The target is a peptidase M23 domain-containing protein from Longimonas.

Target sequence: MLRRTPDTLHPVIYFPEETPSPVVDLTETYDREQLRAMTWAIGRYNEVRTQAMYSTPQYDAARRVHMGIDIWAPAGTPVHACAKGVIADCAYHDEPGNYGGTVITRHDTLADAPLWILHGHLARQSAMQHTPGDAIDAGAIIGALGDAHENGGWVPHLHIQLAWHAPKQADYPGVVRLDERAAAVQRYPDPRWVLGPVY

Starting nanobody, numbered sequentially along the chain: QVQLQESGGGLVQAGGSLRLSCAASGSISSNYEMGWYRQAPGKQRELVAAIFDDGFTIYANSVKGRFTISRDNAANTVYLQMNSLKPEDTAVYYCNVETYRGSWYSTDYWGQGTQVTVSS

The predicted pose of the binder on its target:
């Protein structure tokens, strides 16, 4: 169970101070031109999405529930550790539509049990600089957002996802079936516990 | 390709017990999770219980305290112990294996289903 959000959590990503962060509706469409124009937009946790959001042939047509939060921001934007912890794993997932550069951190002080945080769609070299087990301080830069050629083919954004269990192969399912939703929210809690009320 | 074989369903009186099992065969090349779902006539399929390879379990509120899911990883077999059965537990029970990779990719495998009927 997550504890109350500590007052001292470091931002994972710095939003521009005077720019509103609109919530984008990704339930039906993935509009690349709109997303490029709407920097600093938020894609919601627990949002039901269709195949139009995911255009690669290996995706099945059924509706899926998003288990992270997306933060649409320019390539090169730094991504920070929200708290003291360790690098649990890192990988480069180079398939179209996948996470690209990926860093998963483990934090033992944010909850009554260990919490893992996946940071996806990072630039390859920035994600792969780490060795699992490396200690990290709150606010340490752990990577930077990647451009489409190394982030899985997406308009640049952060996918951030929390998990109560250790990863395998630096991986968590970014979406789940609609009939798994109730189970999945227990396994992949709302990233707003770490990010704050970004919406 | 994964094939799933369920067993253990049947007719039981209210208050009774049944144990379902599901053996998975074939090659699983990705991370995977196993679970039991059920579907009563005219209703949507719903999760009953899921168990993950690290032993974490999740139960529908309607079965907590009465049902126990377990797995034998060496045998790729999942079990559902159903105690204190009620007429509203009557449904076809399906075994599910879901494989996943990355931000979007997943594949589902389903058994043929086994009927559970709880008479009052």
């Amino acid at each position: 169970m997550l504890r109350r959000t500590p007052d001292t959590l470091h931002p994972v990503i710095y939003f521009p101070e005077e720019t509103p962060s609109p919530v984008v509706d990704l339930t039906e469409t993935y509009d690349r031109e709109q997303l490029r124009a709407m920097t600093w937009a938020i894609g919601r946790y627990n949002e039901v999405r269709t195949q139009a959001m995911y255009s690669t042939p290996q995706y099945d047509a059924a509706r899926r529930v998003h288990m992270g939060i997306d933060i649409w921001a320019p390539a090169g934007t730094p991504v920070h550790a929200c708290a003291k912890g360790v690098i649990a794993d890192c990988a480069y997932h180079d398939e179209p539509g996948n996470y690209g550069g990926t860093v998963i951190t483990r934090h033992d002080t944010l909850a009554d049990a260990p919490l893992w945080i996946l940071h996806g769609h990072l630039a390859r070299q920035s994600a792969m600089q780490h060795t699992p087990g490396d200690a990290i301080d709150a606010g340490a830069i752990i990577g930077a957002l990647g451009d489409a050629h190394e982030n899985g083919g997406w308009v640049p954004h952060l996918h951030i996802q929390l998990a109560w269990h250790a990863p395998k192969q630096a991986d968590y399912p970014g979406v789940v079936r609609l009939d798994e939703r109730a189970a999945a929210v227990q396994r992949y809690p709302d990233p707003r516990w770490v990010l704050g009320p970004v919406y | 390709q994964v094939q799933l074989q369920e067993s253990g369903g049947g007719l039981v009186q209210a208050g009774g017990s049944l144990r379902l099992s599901c053996a998975a065969s074939g090659s699983i090349s990705s991370n995977y999770e196993m679970g039991w779902y059920r579907q009563a006539p005219g209703k949507q399929r719903e999760l009953v219980a899921a168990i993950f390879d690290d032993g974490f379990t999740i139960y529908a509120n309607s079965v907590k305290g009465r049902f126990t899911i377990s797995r034998d990883n060496a045998a790729n077999t999942v079990y559902l112990q159903m105690n204190s059965l009620k007429p509203e537990d009557t449904a076809v029970y399906y075994c599910n294996v879901e494989t996943y990779r990355g931000s979007w990719y997943s594949t589902d495998y389903w058994g043929q289903g086994t009927q559970v009927t709880v008479s009052s």

All structures and binding effects here are computed estimates, and none has been tested by experiment.

## Step 1: Position 58

True or false: p.Ile58Val would boost the binder's predicted affinity? Ile58, in CDR2, rests against Ala183 and Gln186 on a target helix.

Prediction: True, affinity goes up, and the variant becomes the incumbent.

Val58 touches the same residues, while the binder's Trp104 loses contact with target Arg64. A shorter side chain may sit more comfortably against the helix, though the contacts give no clear explanation.

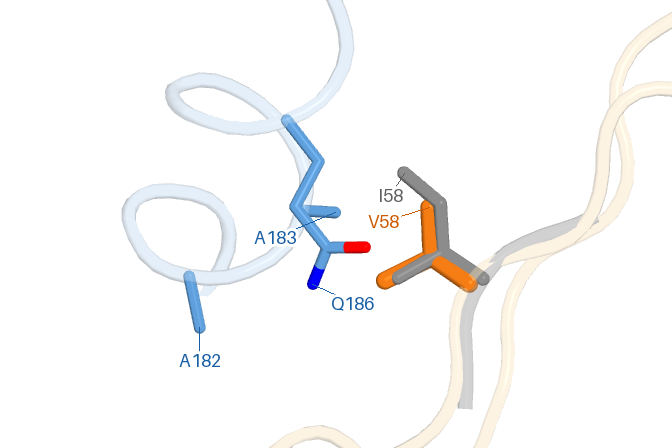
The p.Ile58Val change beside Ala182, Ala183 and Gln186, with the old side chain gray, the new one orange and target residues blue. Each close-up shows one of several predicted models, with close polar atoms joined by dashes; the discussion ignores those that don't recur across predictions.

## Step 2: Positions 53, 56 and 107

Claim: p.Asp53Asn/p.Phe56Tyr/p.Thr107Gly and the incumbent are expected to bind about equally. True or false? In CDR2, Asp53 forms a salt bridge with target Lys168, and Phe56 lies against target Gln186 and Arg187. Thr107, in CDR3, has no consistent contact.

Prediction: False; the variant binds far worse and is dropped.

It cannot be placed reliably on the target. Losing the charge opposite Lys168 is a plausible cause, but the three changes cannot be separated.

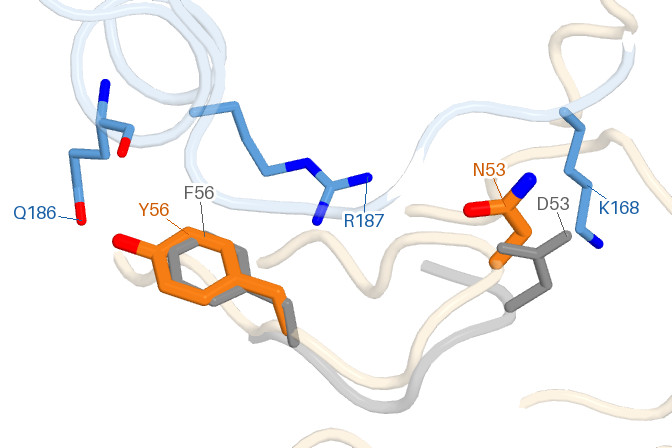
The p.Asp53Asn and p.Phe56Tyr changes, overlaid on the earlier pose near target Lys168, Gln186 and Arg187.

## Step 3: Positions 100, 102 and 103

Does p.Tyr100Trp/p.Gly102Tyr/p.Ser103Thr give the target a stronger predicted partner? All three sit in CDR3. Tyr100 leans on target Tyr172 and Pro173, and Gly102's backbone hydrogen-bonds to target Asp171 and Gly174. Ser103 nestles against target Asn98 and Tyr99, with hydrogen bonds to Gly97, Asn98, Gly174 and Val175.

Prediction: No, a much weaker one. The incumbent stays.

No dependable binding arrangement emerges. Each change adds bulk where the binder's backbone runs close to the target, so crowding is a reasonable guess.

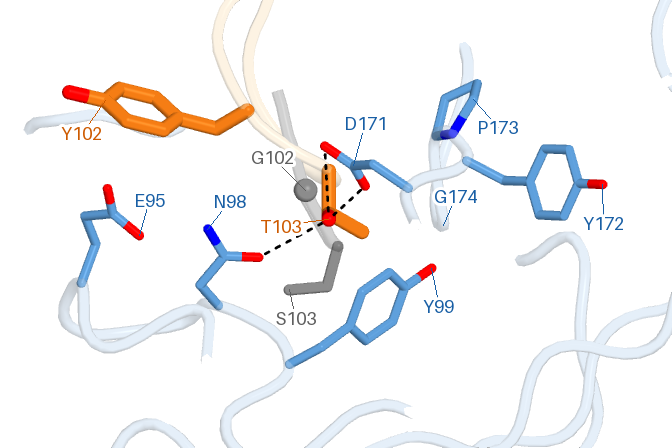
The p.Gly102Tyr and p.Ser103Thr changes near target Asn98, Tyr99 and Asp171 to Gly174.

## Step 4: Position 104

Is p.Trp104Leu worth synthesizing if the goal is tighter predicted binding? Trp104, in CDR3, lies against target Tyr54, Thr56 and Gln58.

Prediction: Yes, likely worth it. The variant binds better and takes over as incumbent.

Leu104 finds different neighbors on the target: Gly97, Trp154 and Val175. Leucine is still hydrophobic but smaller and more flexible, which may let it settle where the rigid indole ring does not.

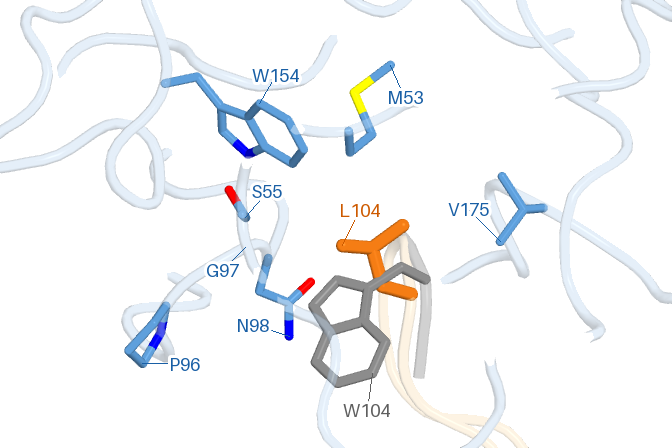
The p.Trp104Leu change among target residues including Gly97, Trp154 and Val175.

## Step 5: Positions 102 and 103

True or false: p.Gly102Ser/p.Ser103Gly would raise predicted affinity? Gly102's backbone hydrogen-bonds to target Asp171, while Ser103 sits against target Asn98 and Tyr99 amid hydrogen bonds to the surrounding loops.

Prediction: False; affinity goes down, and neither change is kept.

Ser102 only grazes target Asn98 and Asp171. Gly103 takes over the bond to Asp171, but serine's old contacts are gone. Binder Arg101 also loses its salt bridge with target Glu95, so the swap seems to unseat this stretch of CDR3.

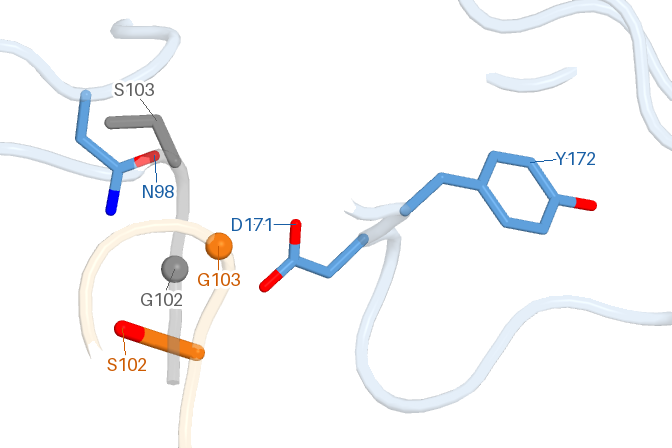
The p.Gly102Ser and p.Ser103Gly changes near target Asn98, Asp171 and Tyr172, with the old binder overlaid on the new pose.

## Step 6: Positions 100, 102 and 105

Claim: p.Tyr100Phe/p.Gly102Arg/p.Tyr105Trp matches the incumbent in modeled binding. True or false? Tyr100 touches target Tyr172 and Pro173, and Gly102 bonds to target Asp171. Tyr105 rests on target Tyr59 and Glu95 and hydrogen-bonds to the backbone of Pro96.

Prediction: False; the variant binds much worse and is set aside.

Its position on the target is uncertain. Every variant that replaces Gly102 has lost ground, suggesting little room for a side chain there, although other changes always come along.

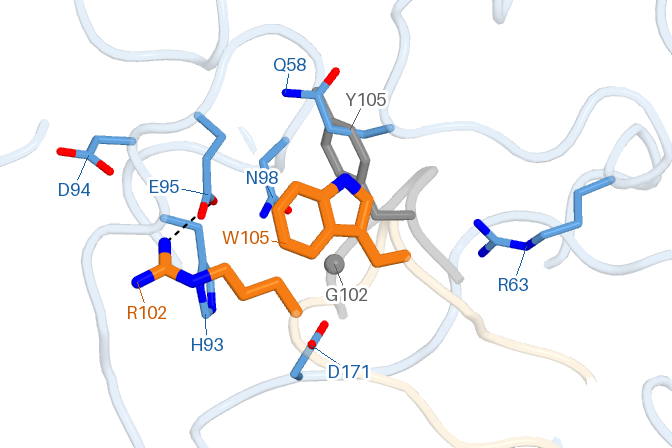
The p.Gly102Arg and p.Tyr105Trp changes near target Gln58, Glu95, Asn98 and Asp171.

## Step 7: Position 105

Would p.Tyr105Gly make a stronger partner in the model? Tyr105, in CDR3, offers its ring to target Tyr59 and Glu95 and a hydrogen bond to the Pro96 backbone.

Prediction: Yes, a stronger partner, and the new incumbent.

Gly105 just brushes target Pro173, Gly174 and Val175. Binder Leu104 gains contact with target Glu95, but several contacts vanish, including that of binder Tyr100 with target Tyr172. Contacts alone do not explain the gain; glycine may let the loop turn with less strain.

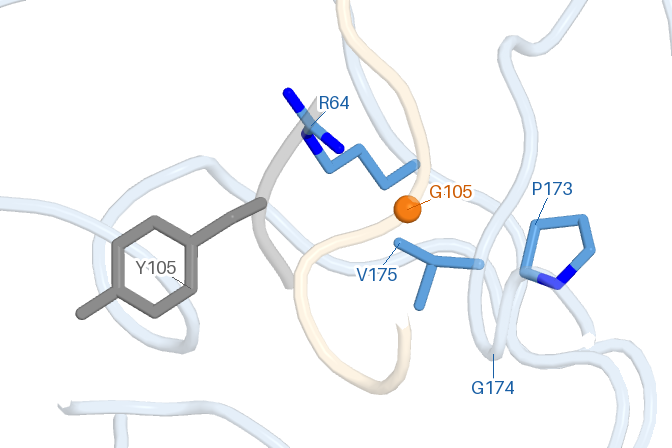
The p.Tyr105Gly change near target Arg64 and Pro173 to Val175, with the old binder overlaid on the new pose.

## Step 8: Position 106

Is p.Ser106Asp worth making for tighter predicted binding? Ser106, in CDR3, makes only glancing contact with target Pro173.

Prediction: No, it probably binds far worse. Serine stays.

Asp106 forms a salt bridge with target Arg64 but also sits near the negatively charged Glu180. Repulsion, along with the cost of stripping water from a carboxylate, may outweigh the new pairing.

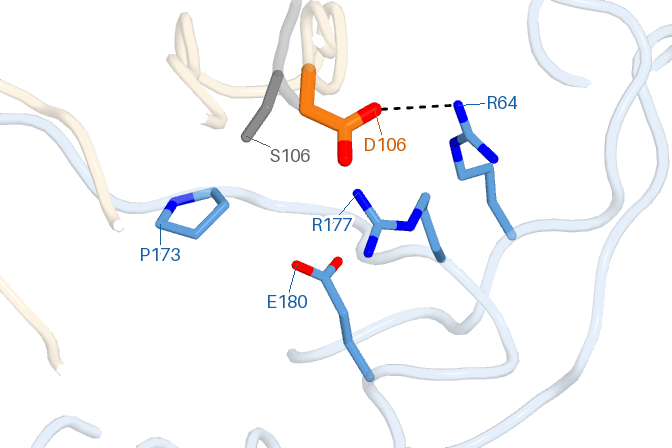
The p.Ser106Asp change among target Arg64, Pro173, Arg177 and Glu180.

## Step 9: Position 103

True or false: p.Ser103Thr on its own would improve computed affinity? Ser103 hydrogen-bonds to target Gly97 and Asn98 and fits against Asn98 and Tyr99.

Prediction: False; affinity falls, and the incumbent holds.

Thr103 keeps the hydrogen bonds and the Tyr99 contact but no longer fits snugly against Asn98. Binder Trp110 also loses touch with target Arg177. The site may be too tight for threonine's branching methyl group.

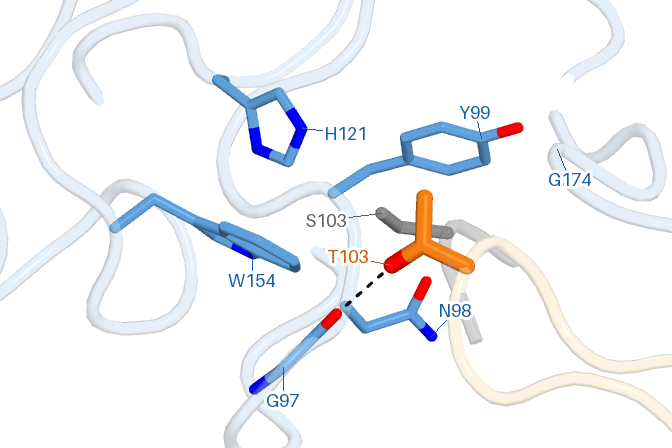
The p.Ser103Thr change beside target Gly97, Asn98, Tyr99 and Trp154.

## Step 10: Position 101

Claim: p.Arg101Leu and the incumbent are predicted to bind about equally. True or false? Arg101, in CDR3, makes a salt bridge with target Glu95.

Prediction: False; the variant binds worse, so arginine remains.

Leu101 merely skims target Gln58, Asn98 and Asp171, and binder Leu104 loses its own contact with Glu95. A shorter, uncharged side chain apparently has little to offer this polar patch.

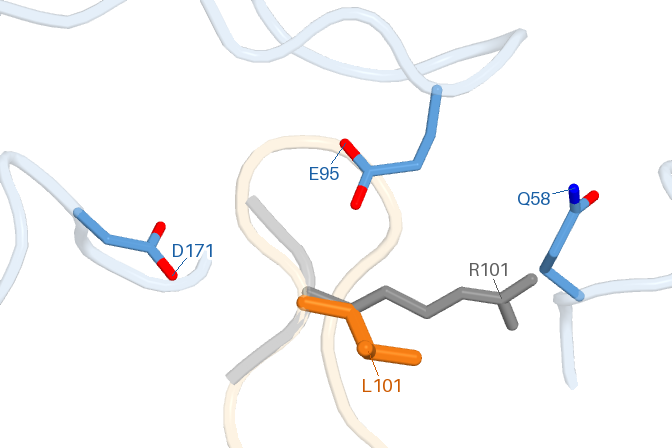
The p.Arg101Leu change near target Gln58, Glu95 and Asp171.

## Step 11: Position 98

Does p.Glu98Asp give the target a stronger modeled partner? The binder's Glu98, in CDR3, pairs with target Arg177 while lying near the like-charged Glu180.

Prediction: No, a weaker one, and it is not carried forward.

Asp98 has the same charged neighbors, and other contacts are both gained and lost, so the cause is unclear. Glutamate's extra reach may give the salt bridge better geometry.

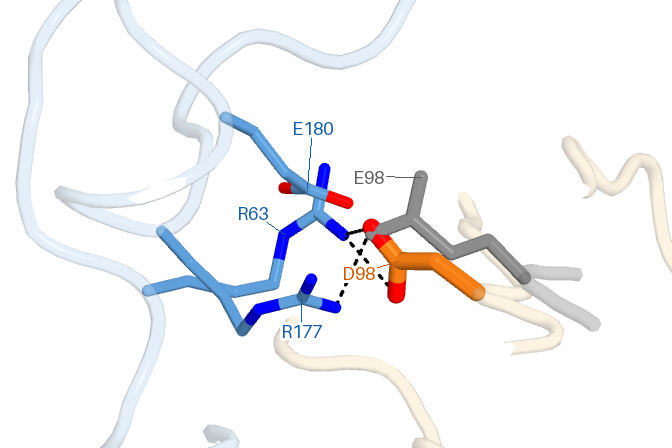
The p.Glu98Asp change near target Arg63, Arg177 and Glu180.

## Step 12: Positions 98, 104 and 105

Is p.Glu98Lys/p.Leu104Gly/p.Gly105Tyr worth synthesizing for tighter expected binding? Glu98 pairs with target Arg177 near Glu180, Leu104 rests on target Glu95 and Gly97, and Gly105 lightly touches target Pro173 to Val175.

Prediction: No, it probably binds much worse. The incumbent stands.

The binder shifts on the target. Lys98 touches Glu180 but faces Arg177's positive charge, Gly104's backbone bonds to target Asp60 and Arg63, and Tyr105 lies on Asp60. Framework Tyr37 loses its hydrogen bond to Arg177. Reversing the charge, removing the leucine and restoring the tyrosine could each contribute.

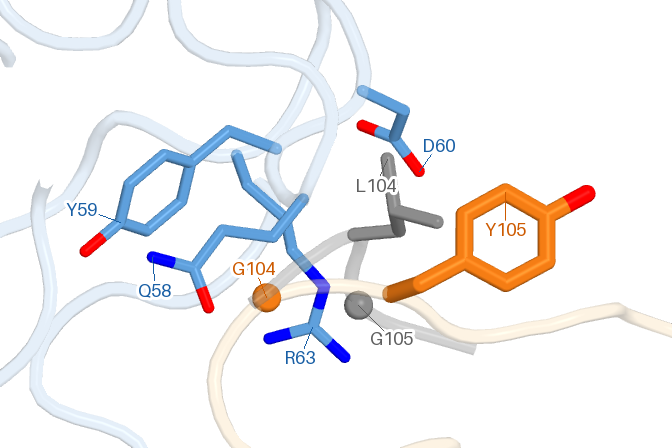
The p.Leu104Gly and p.Gly105Tyr changes near target Gln58 to Asp60 and Arg63, with the old binder overlaid on the new pose.

## Step 13: Positions 32 and 103

True or false: p.Tyr32Asn/p.Ser103Ala would boost predicted affinity? Tyr32, in CDR1, has no lasting target contact. Ser103 hydrogen-bonds to target Gly97 and Asn98 and sits against Asn98 and Tyr99.

Prediction: True, affinity rises, and both changes join the incumbent.

Asn32 makes no steady contact either. Ala103 gives up the bond to Gly97 but keeps its backbone bond to Asn98 and its fit against Asn98 and Tyr99. Given the threonine result, small size may matter more here than a hydroxyl, though neither change can take sole credit.

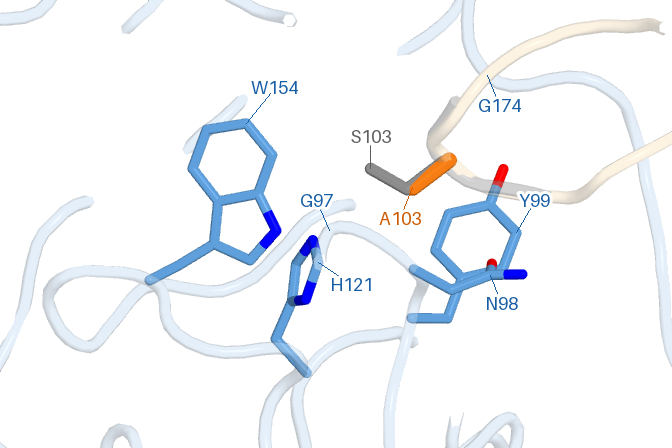
The p.Ser103Ala change beside target Gly97, Asn98, Tyr99 and Trp154.

## Step 14: Positions 52, 57 and 99

Claim: p.Phe52Leu/p.Thr57Ala/p.Thr99Gln leaves modeled binding about the same. True or false? Phe52, in CDR2, lies on target Arg187. Thr57 in CDR2 and Thr99 in CDR3 have no regular target contacts.

Prediction: False; the variant binds better and becomes the incumbent.

Leu52 touches target His165 as well as Arg187, while Ala57 and Gln99 still lack steady partners. Binder Ala50 gains a backbone hydrogen bond to Arg187, and binder Phe56 trades its packing on Arg187 for target Trp164. The smaller leucine may let CDR2 settle differently, but the other changes could act indirectly.

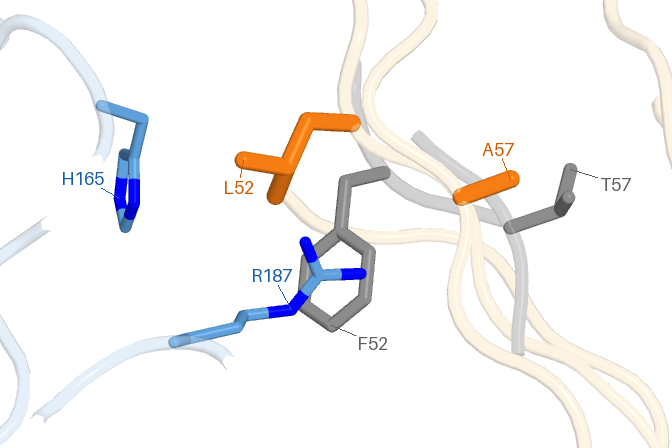
The p.Phe52Leu and p.Thr57Ala changes with target His165 and Arg187.

## Step 15: Position 30

Would p.Ser30Thr make a stronger predicted partner? Ser30, in CDR1, hydrogen-bonds through its backbone to target Lys168.

Prediction: No, an equivalent one. Serine is retained.

Thr30 makes the same bond, and binder Arg101 gains a backbone bond to target Asn98. Since position 30 works through its main chain, an added methyl probably matters little.

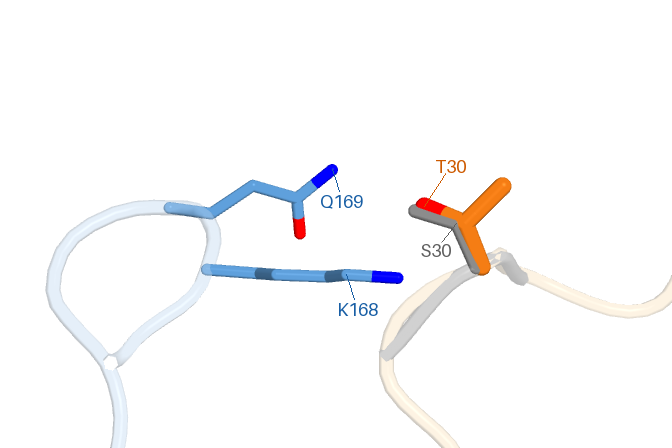
The p.Ser30Thr change near target Lys168 and Gln169.

## Step 16: Position 51

Is p.Ile51Val worth making if the goal is tighter computed binding? Ile51, in CDR2, has only a marginal contact with target Arg187.

Prediction: Probably not; binding looks unchanged, and isoleucine stays.

Val51's contact with Arg187 is just as faint, so this position seems to contribute little directly.

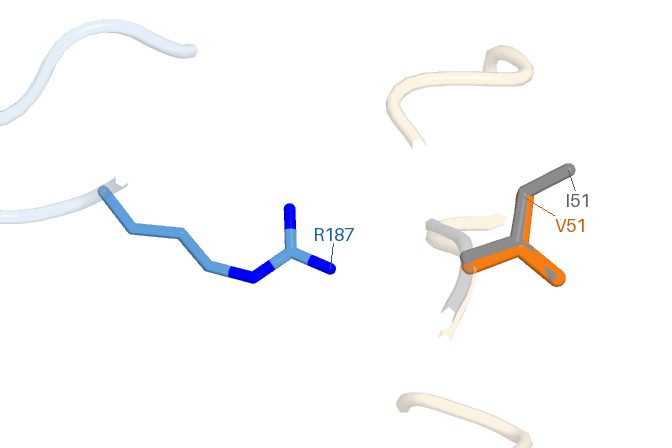
The p.Ile51Val change near target Arg187.

## What this target wants

The best design is the step 14 variant, carrying p.Tyr32Asn/p.Phe52Leu/p.Thr57Ala/p.Ile58Val/p.Thr99Gln/p.Ser103Ala/p.Trp104Leu/p.Tyr105Gly. It is predicted to bind far better than the starting nanobody, with a confidently modeled interface.

Final sequence: QVQLQESGGGLVQAGGSLRLSCAASGSISSNNEMGWYRQAPGKQRELVAAILDDGFAVYANSVKGRFTISRDNAANTVYLQMNSLKPEDTAVYYCNVEQYRGALGSTDYWGQGTQVTVSS

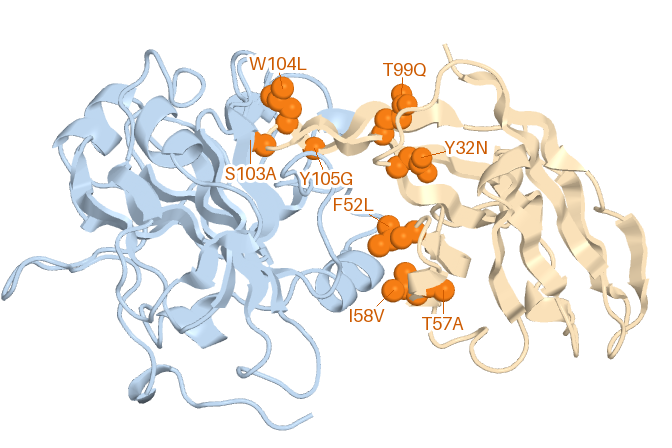
The final complex, with the target pale blue, the binder pale orange and side chains that differ from the start as orange spheres.

The predictions favor a compact CDR3 tip: glycine at 102 for backbone bonds to target Asp171 and Gly174, a small residue such as alanine at 103 against target Asn98 and Tyr99, leucine at 104 and glycine at 105. In CDR2, they favor modest hydrophobic side chains, with Leu52 and Val58 meeting target Arg187 and its helix, and Phe56 resting on target Trp164 and His165.

They also favor keeping matched charges, most clearly binder Arg101 opposite target Glu95 and binder Glu98 opposite target Arg177. The binder's Tyr37, Asp108 and Trp110 gather around that same arginine, and its Glu33, Arg45 and Asp53 pair with target Arg187, Asp179 and Lys168 respectively, though none of these is tested alone.

The changes to avoid, by these predictions, are added bulk at binder positions 102 to 105, a shortened or reversed charge at 98, an uncharged leucine at 101, and aspartate at 106, close to the target's Glu180.